User: The target is an aminoacyl-tRNA hydrolase, possibly just one domain, and the binder is an 84-residue minibinder.

Target: MRRLFIIRKDLNLHAGKLAAMVGHCAEGYWLNLFKFFASIGCAKDNEFTTLPVETEDDPDYWMRYRHPLVAAAAKEAHDKGEKYFLFPEEEPRKTVSLALEIPKDIWFEYINDIFTKTICEAKNLNHLMKVVDIAKELGLNEGVDYGFIDDVCKTDLTPEFTDENGVGRCRVGIWFKPLPDEISHKLSKKYQLYKD

Starting binder: GSEDKPLSEEQIDLLLNFTKRLEVTSATLNVDGKVYHIDLEKPEARELLKNFRVPDEDSKVYFYSIERGDKIILVIETQYPEEN

Here is the predicted structure of the unmutated complex.
Amino acid sequence: MRRLFIIRKDLNLHAGKLAAMVGHCAEGYWLNLFKFFASIGCAKDNEFTTLPVETEDDPDYWMRYRHPLVAAAAKEAHDKGEKYFLFPEEEPRKTVSLALEIPKDIWFEYINDIFTKTICEAKNLNHLMKVVDIAKELGLNEGVDYGFIDDVCKTDLTPEFTDENGVGRCRVGIWFKPLPDEISHKLSKKYQLYKD
Amino acid sequence: GSEDKPLSEEQIDLLLNFTKRLEVTSATLNVDGKVYHIDLEKPEARELLKNFRVPDEDSKVYFYSIERGDKIILVIETQYPEEN
Repeated sequence: MRRLFIIRKDLNLHAGKLAAMVGHCAEGYWLNLFKFFASIGCAKDNEFTTLPVETEDDPDYWMRYRHPLVAAAAKEAHDKGEKYFLFPEEEPRKTVSLALEIPKDIWFEYINDIFTKTICEAKNLNHLMKVVDIAKELGLNEGVDYGFIDDVCKTDLTPEFTDENGVGRCRVGIWFKPLPDEISHKLSKKYQLYKD
Repeated sequence: GSEDKPLSEEQIDLLLNFTKRLEVTSATLNVDGKVYHIDLEKPEARELLKNFRVPDEDSKVYFYSIERGDKIILVIETQYPEEN
């Protein structure tokens, strides 16, 4: 598994700027993942302080309306005589909950960003954009498997297009999610490692 | 409208793409005590995920994780207010 980044060489980025642009590409993957969570209404009121409430009551009564995996975890703690915590509520409420079971090793690899990172160069914008055709042939989807870093050009970059909000942008690079080495190799075969 | 809405097709696409990235193949949905066991690799998953209700402005949304055995359980939970 590795993360591929392709950065435009024709922008003549010095080392500090190059590091910042690669950082922007690396972050772009996570920002797109959090769009779903934002879209389901992480409302401002959800920032209230939640103090865990320790209880000795049988969790079966309170947890029947909770997600069954949450209820099972609380019951296991209760049966072992261990403390368990609930979000503060005074009464049972209607709840809707979705639970995803993620292999622990996969989750920690993603959240700790421990994948090898490979940084390649593109000669110019047209060369950068050719990797998109390869990505589509491999079944990769924009916004999920890869994305763009479109810089707002507030410093030493010249805008090359205008976004939907009227803001001038320059497309600096493309990031990919962690991919098997053989897939990353297919994407990068026409792109060399980024050199000074 | 003025009632809880199901997930949109775009929201389902975001969710399914997220689960594919993390190699998550199953989800469990609880709607006020009714449990749906969802195989995310099957086409039926989209219709089953529409049982999740998009929070309205008065709902409280929690996002949290629980470590259990060799799994991380990511939970998205919407709590609706009592009518007052």

What is the site like?

Advisor: The target offers a strand, Thr95 to Ile102, that pairs with binder strands 1 and 4. Binder helix 1 lies against hydrophobic target residues including Leu33, Phe36 and Trp107. All structures and binding effects here are computed and would need experiments to confirm them.

User: Take the starting binder as the reference. Are Asp32Glu, Glu67Lys and Ile76Val together expected to increase affinity?

Advisor: No change is expected. Loop residue 32 keeps its contacts with target Lys94 and Thr95. On strand 3, Lys67 replaces a salt bridge to target Lys104 with a like-charge pairing. The smaller Val76 on strand 4 keeps target Phe37 but loses Phe36 and Ile40. These losses appear tolerable.

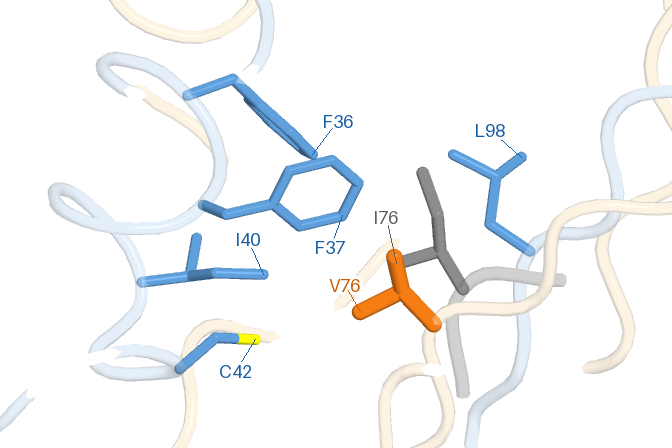
Ile76Val near target Phe36, Phe37 and Ile40, with the old side chain gray, the new one orange and target residues blue. Here and below, any dashes link polar atoms that lie close in one sampled model; the description keeps to bonds found in a majority of the models.

User: Is the Phe18Tyr, Arg68Lys mutant an improvement over the reference?

Advisor: No, it's predicted to be on par. On helix 1, Tyr18 keeps target Leu33 and trades Leu100 packing for a hydrogen bond to the Asn32 backbone, perhaps an even exchange. On strand 3, Lys68 loses arginine's salt bridge to target Glu76.

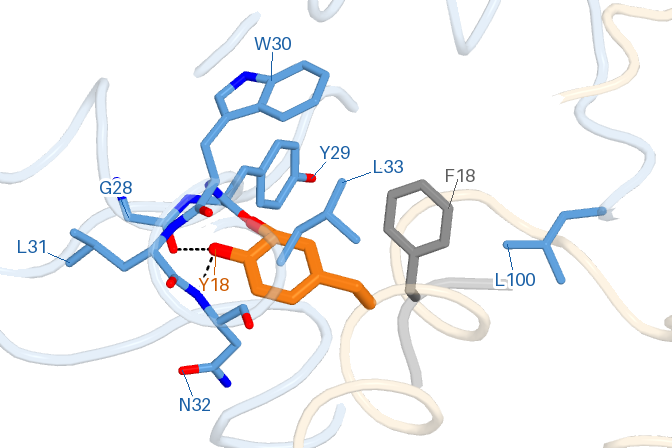
Phe18Tyr with target Asn32, Leu33 and Leu100.

User: Briefly, what is the expected effect of Pro6Asn, Lys20Arg and Glu23Tyr?

Advisor: They are expected to enhance binding, so this mutant becomes the reference. Loop residue 6 makes no lasting contact either way. Lys20 on helix 1 also makes none, but arginine forms a salt bridge with target Asp145 and hydrogen-bonds to the Gly139 backbone. In the following loop, Tyr23 keeps target Ile106, adds Met1 and hydrogen-bonds to the Pro178 backbone. The guanidinium and phenol both combine packing with hydrogen bonding, though neither is tested alone.

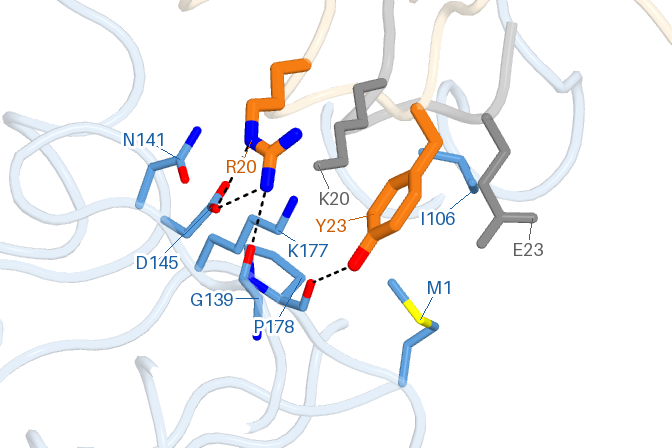
Lys20Arg and Glu23Tyr with target Met1, Ile106, Gly139, Asp145 and Pro178.

User: Explain what Leu74Phe with Tyr80Ile does to binding.

Advisor: Predicted binding is unchanged. On strand 4, Phe74 keeps target Ile102 and swaps side-chain packing on Leu100 for Phe37. Loop residue 80 still touches target Lys94 and Val96. Both keep their backbone hydrogen bonds, which may explain the tolerance.

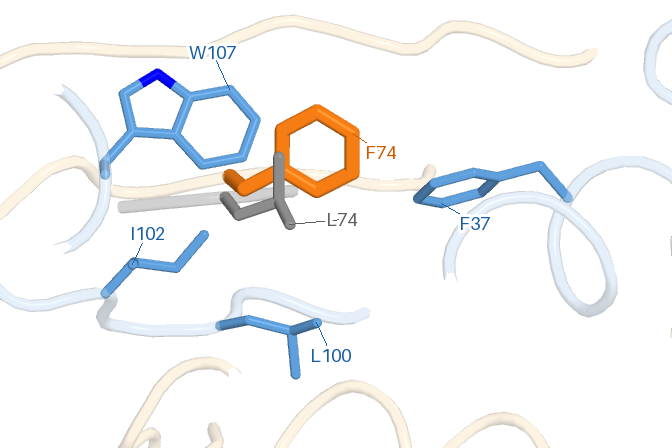
Leu74Phe with target Phe37, Leu100 and Ile102.

User: Would Leu22Val strengthen the binder's grip?

Advisor: No, modelled binding stays roughly where it was. At the end of helix 1, the shorter valine loses target Trp107 but keeps Ile102 and Tyr110, apparently enough hydrophobic contact.

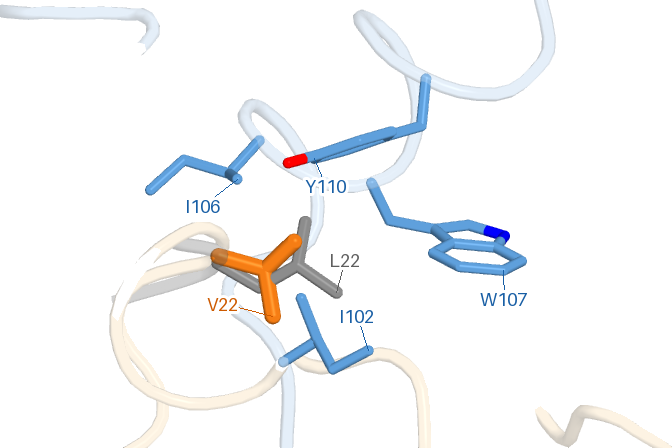
Leu22Val with target Ile102, Trp107 and Tyr110.

User: Would the Tyr23Thr, Lys60Glu mutant bind better or worse than the reference?

Advisor: Worse, by prediction. The small Thr23 loses tyrosine's packing on target Met1 and Ile106 and its hydrogen bond to Pro178. Loop residue Glu60 removes a like-charge pairing with target Arg93, but only grazes it and loses Glu47. The missing ring is a plausible cause, though not an isolated one.

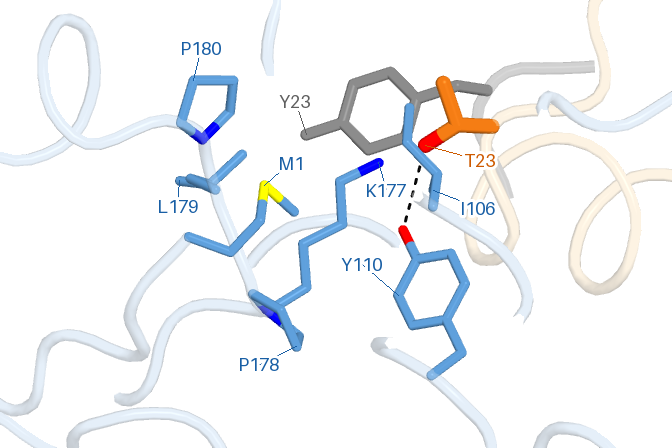
Tyr23Thr with target Met1, Ile106 and Pro178.

User: Is Glu57Lys expected to increase affinity?

Advisor: No change is expected. Neither side chain holds a contact with the target from this loop, which probably makes the charge unimportant.

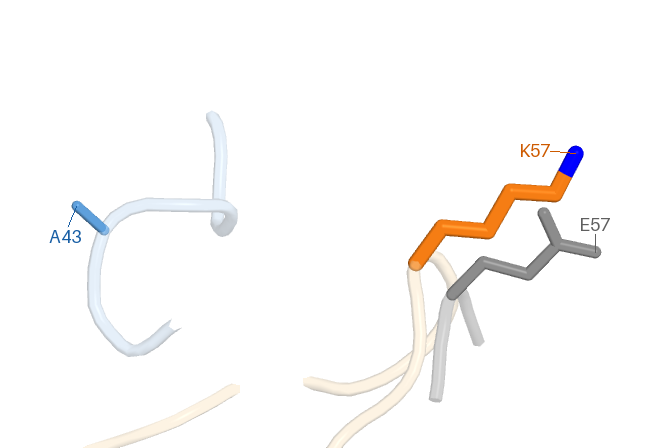
Glu57Lys with target Ala43.

User: Is the Asn17Phe, Phe52Val, Lys71Val mutant an improvement?

Advisor: No, it's a predicted step backward. On helix 1, Phe17 leaves target Val144 for Asn32, Gly143 and Trp175, while binder Arg20 and Arg21 each lose a hydrogen bond nearby. Shrinking loop residue Phe52 removes its packing on target Val96 and Leu98. On strand 4, Val71 gains target Ile102, which lysine only brushes. The losses seem to outweigh the new packing.

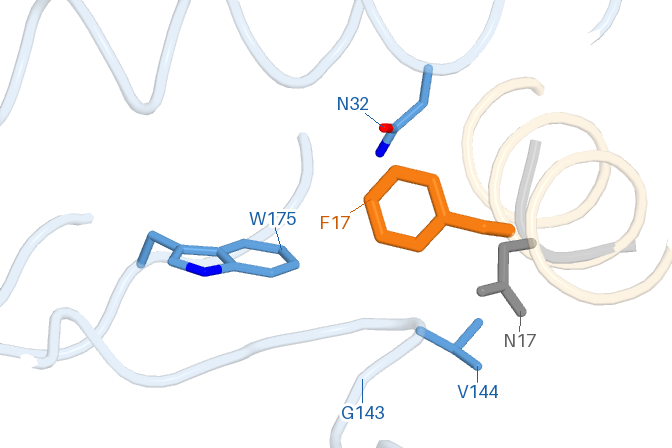
Asn17Phe with target Asn32, Gly143, Val144 and Trp175.

User: In short, what is the expected effect of Leu22Met with Tyr80Ile?

Advisor: Enhanced binding is expected, making this the new reference. Met22 keeps target Trp107 and Tyr110 and exchanges Ile102 for Ile106. Ile80 adds target Thr95 to Lys94 and Val96. Flexible methionine may fit the aromatic patch better. Tyr80Ile brings no predicted gain alongside Leu74Phe, which hints at Met22 without settling the credit.

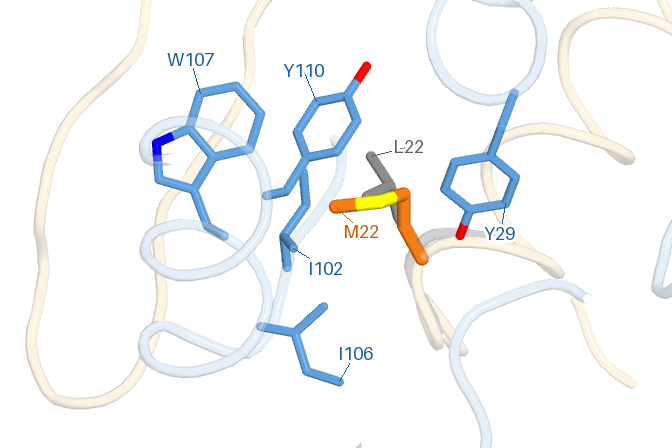
Leu22Met with target Ile102, Ile106, Trp107 and Tyr110.

User: Explain what Arg20Tyr with Phe52Asn does.

Advisor: It impairs predicted binding. Tyr20 keeps only target Val144, losing the Asp145 salt bridge and the hydrogen bonds to Gly139 and Lys177. Polar Asn52 gives up phenylalanine's packing on target Phe36, Ile40 and Val96. Either the lost charge or the lost hydrophobic bulk could be responsible.

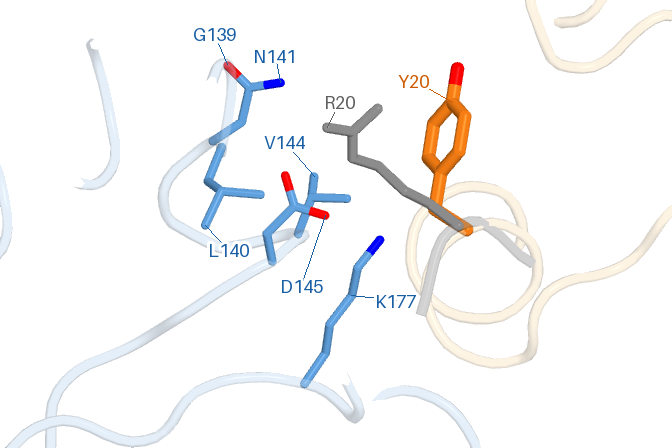
Arg20Tyr with target Gly139, Val144, Asp145 and Lys177.

User: Would Leu15Arg, Arg53Tyr and Glu77Val strengthen the grip?

Advisor: No, they greatly weaken it in the model. On helix 1, Arg15 loses target Leu98 and puts a charge against Phe36, from which binder Leu7 and Gln11 withdraw. Loop residue 53 goes from grazing target Val96 to no stable contact. On strand 4, Val77 gains target Phe87 but loses Thr95 and the Arg66 salt bridge. The charge on a hydrophobic patch and the broken ion pair may both contribute.

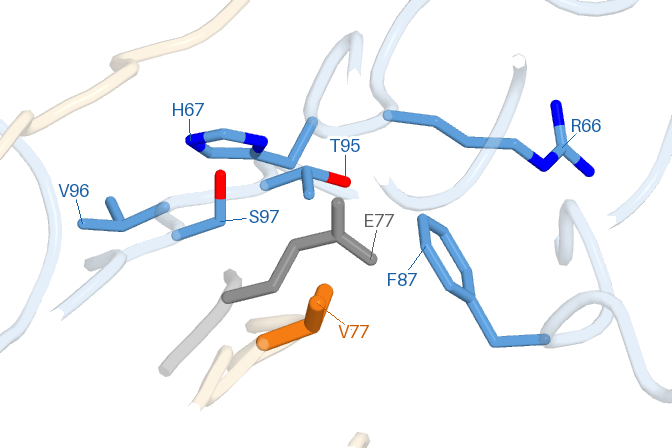
Glu77Val with target Arg66, Phe87, Thr95 and Ser97.

User: Would the Ala27Val, Lys60His mutant bind better or worse than the reference?

Advisor: Neither; the prediction is about the same. On strand 1, the larger Val27 packs against target Leu100, which alanine only skims. His60 loses lysine's hydrogen bond to target Thr50. The two may offset each other.

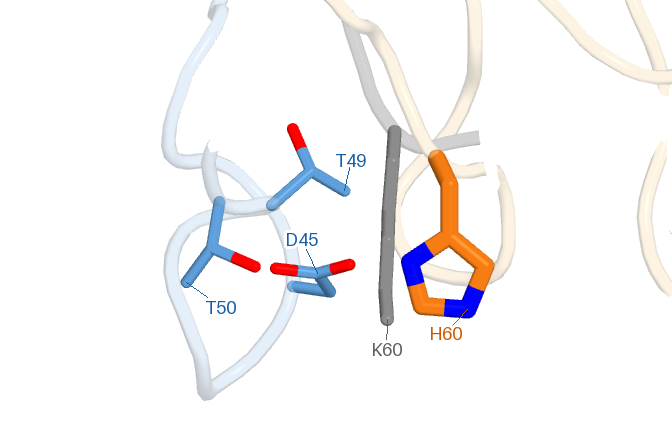
Lys60His with target Asp45, Thr49 and Thr50.

User: Are Val31Ile and Gly69Gln expected to increase affinity?

Advisor: No change is expected. On strand 1, Ile31 rests on target Val96 just as valine does, so the extra carbon seems to add little. Loop residue Gln69 loses glycine's backbone hydrogen bond to target Lys104, at no evident cost.

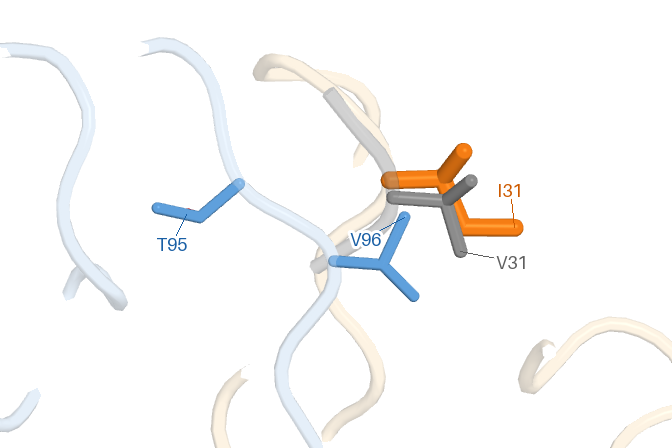
Val31Ile with target Thr95 and Val96.

User: Is the Leu14Asp mutant an improvement?

Advisor: Yes, a predicted improvement, and it becomes the reference. On helix 1, both side chains pack against target Lys35 and Phe36. A negative charge may suit Lys35, but no salt bridge appears. Binder Phe18 also gains target Phe34 and Phe37, so the helix may settle differently. The contacts leave the cause uncertain.

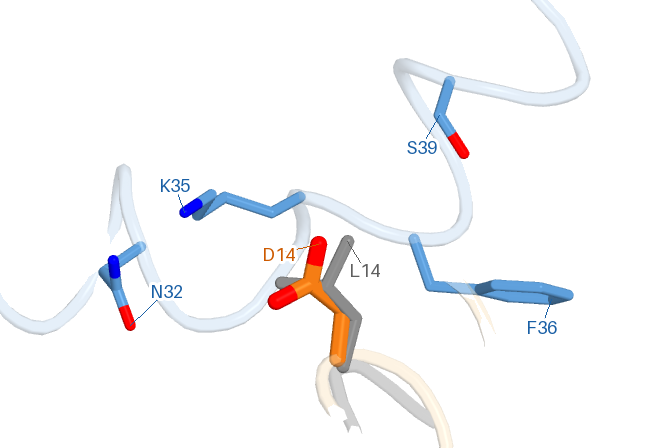
Leu14Asp with target Lys35 and Phe36.

User: Briefly, what should Leu74Ile do to binding?

Advisor: It is expected to diminish binding. Ile74 keeps target Phe37, Ile102 and the backbone pairing with Leu100, and even adds Trp107, so its own contacts don't explain the drop. On strand 1, binder Ser26 and Asn30 lose hydrogen bonds to target Glu101 and Thr95. Branching next to the backbone may disturb the fit, whereas leucine and phenylalanine branch farther out.

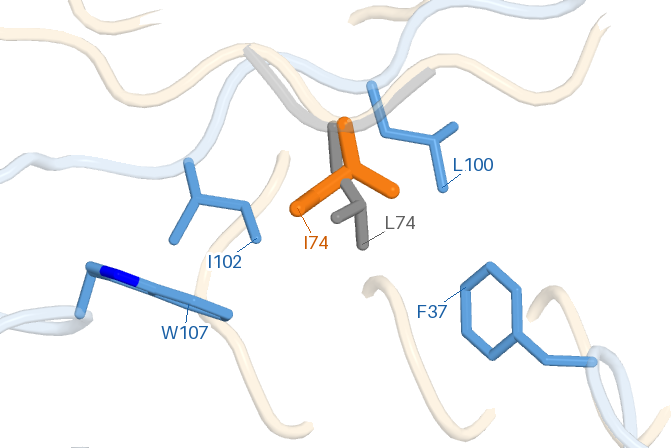
Leu74Ile with target Phe37, Leu100, Ile102 and Trp107.

User: Which design comes out best?

Advisor: The one carrying Pro6Asn, Leu14Asp, Lys20Arg, Leu22Met, Glu23Tyr and Tyr80Ile. It is predicted to bind far better than the start, with a confidently modelled interface.

Final binder: GSEDKNLSEEQIDDLLNFTRRMYVTSATLNVDGKVYHIDLEKPEARELLKNFRVPDEDSKVYFYSIERGDKIILVIETQIPEEN

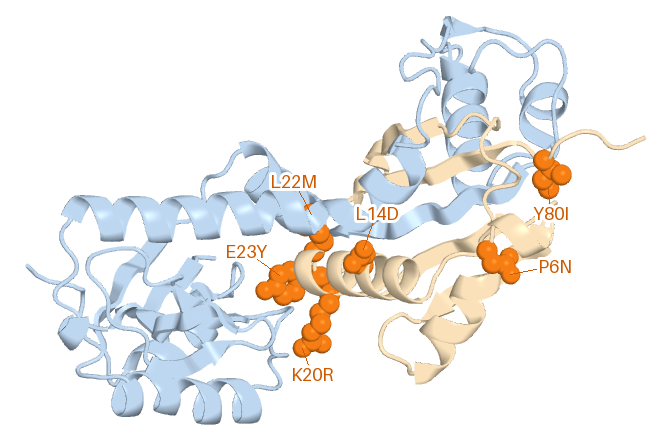
The final complex, with the target pale blue, the binder pale orange and side chains that differ from the start as orange spheres.

User: What does this target want from a binder?

Advisor: The predictions favor backbone pairing with the target's Thr95 to Ile102 strand, flanked by hydrophobic packing. That means binder Leu15, Phe18 and Phe52 over target Leu33, Phe36, Val96 and Leu98, with Met22 against target Trp107 and Tyr110. Around this core, they favor Arg20 at target Asp145, Tyr23 reaching target Met1 and Pro178, and Glu77 at target Arg66. Most of these preferences come from combined mutations, so individual credit is tentative.

Single mutations give firmer guidance: the predictions prefer aspartate to leucine at binder position 14 and leucine to isoleucine at 74, and tolerate either charge at 57. They lean against a charge at 15, a small or polar residue at 52, a short side chain at 23, and removing the salt bridges at 20 and 77.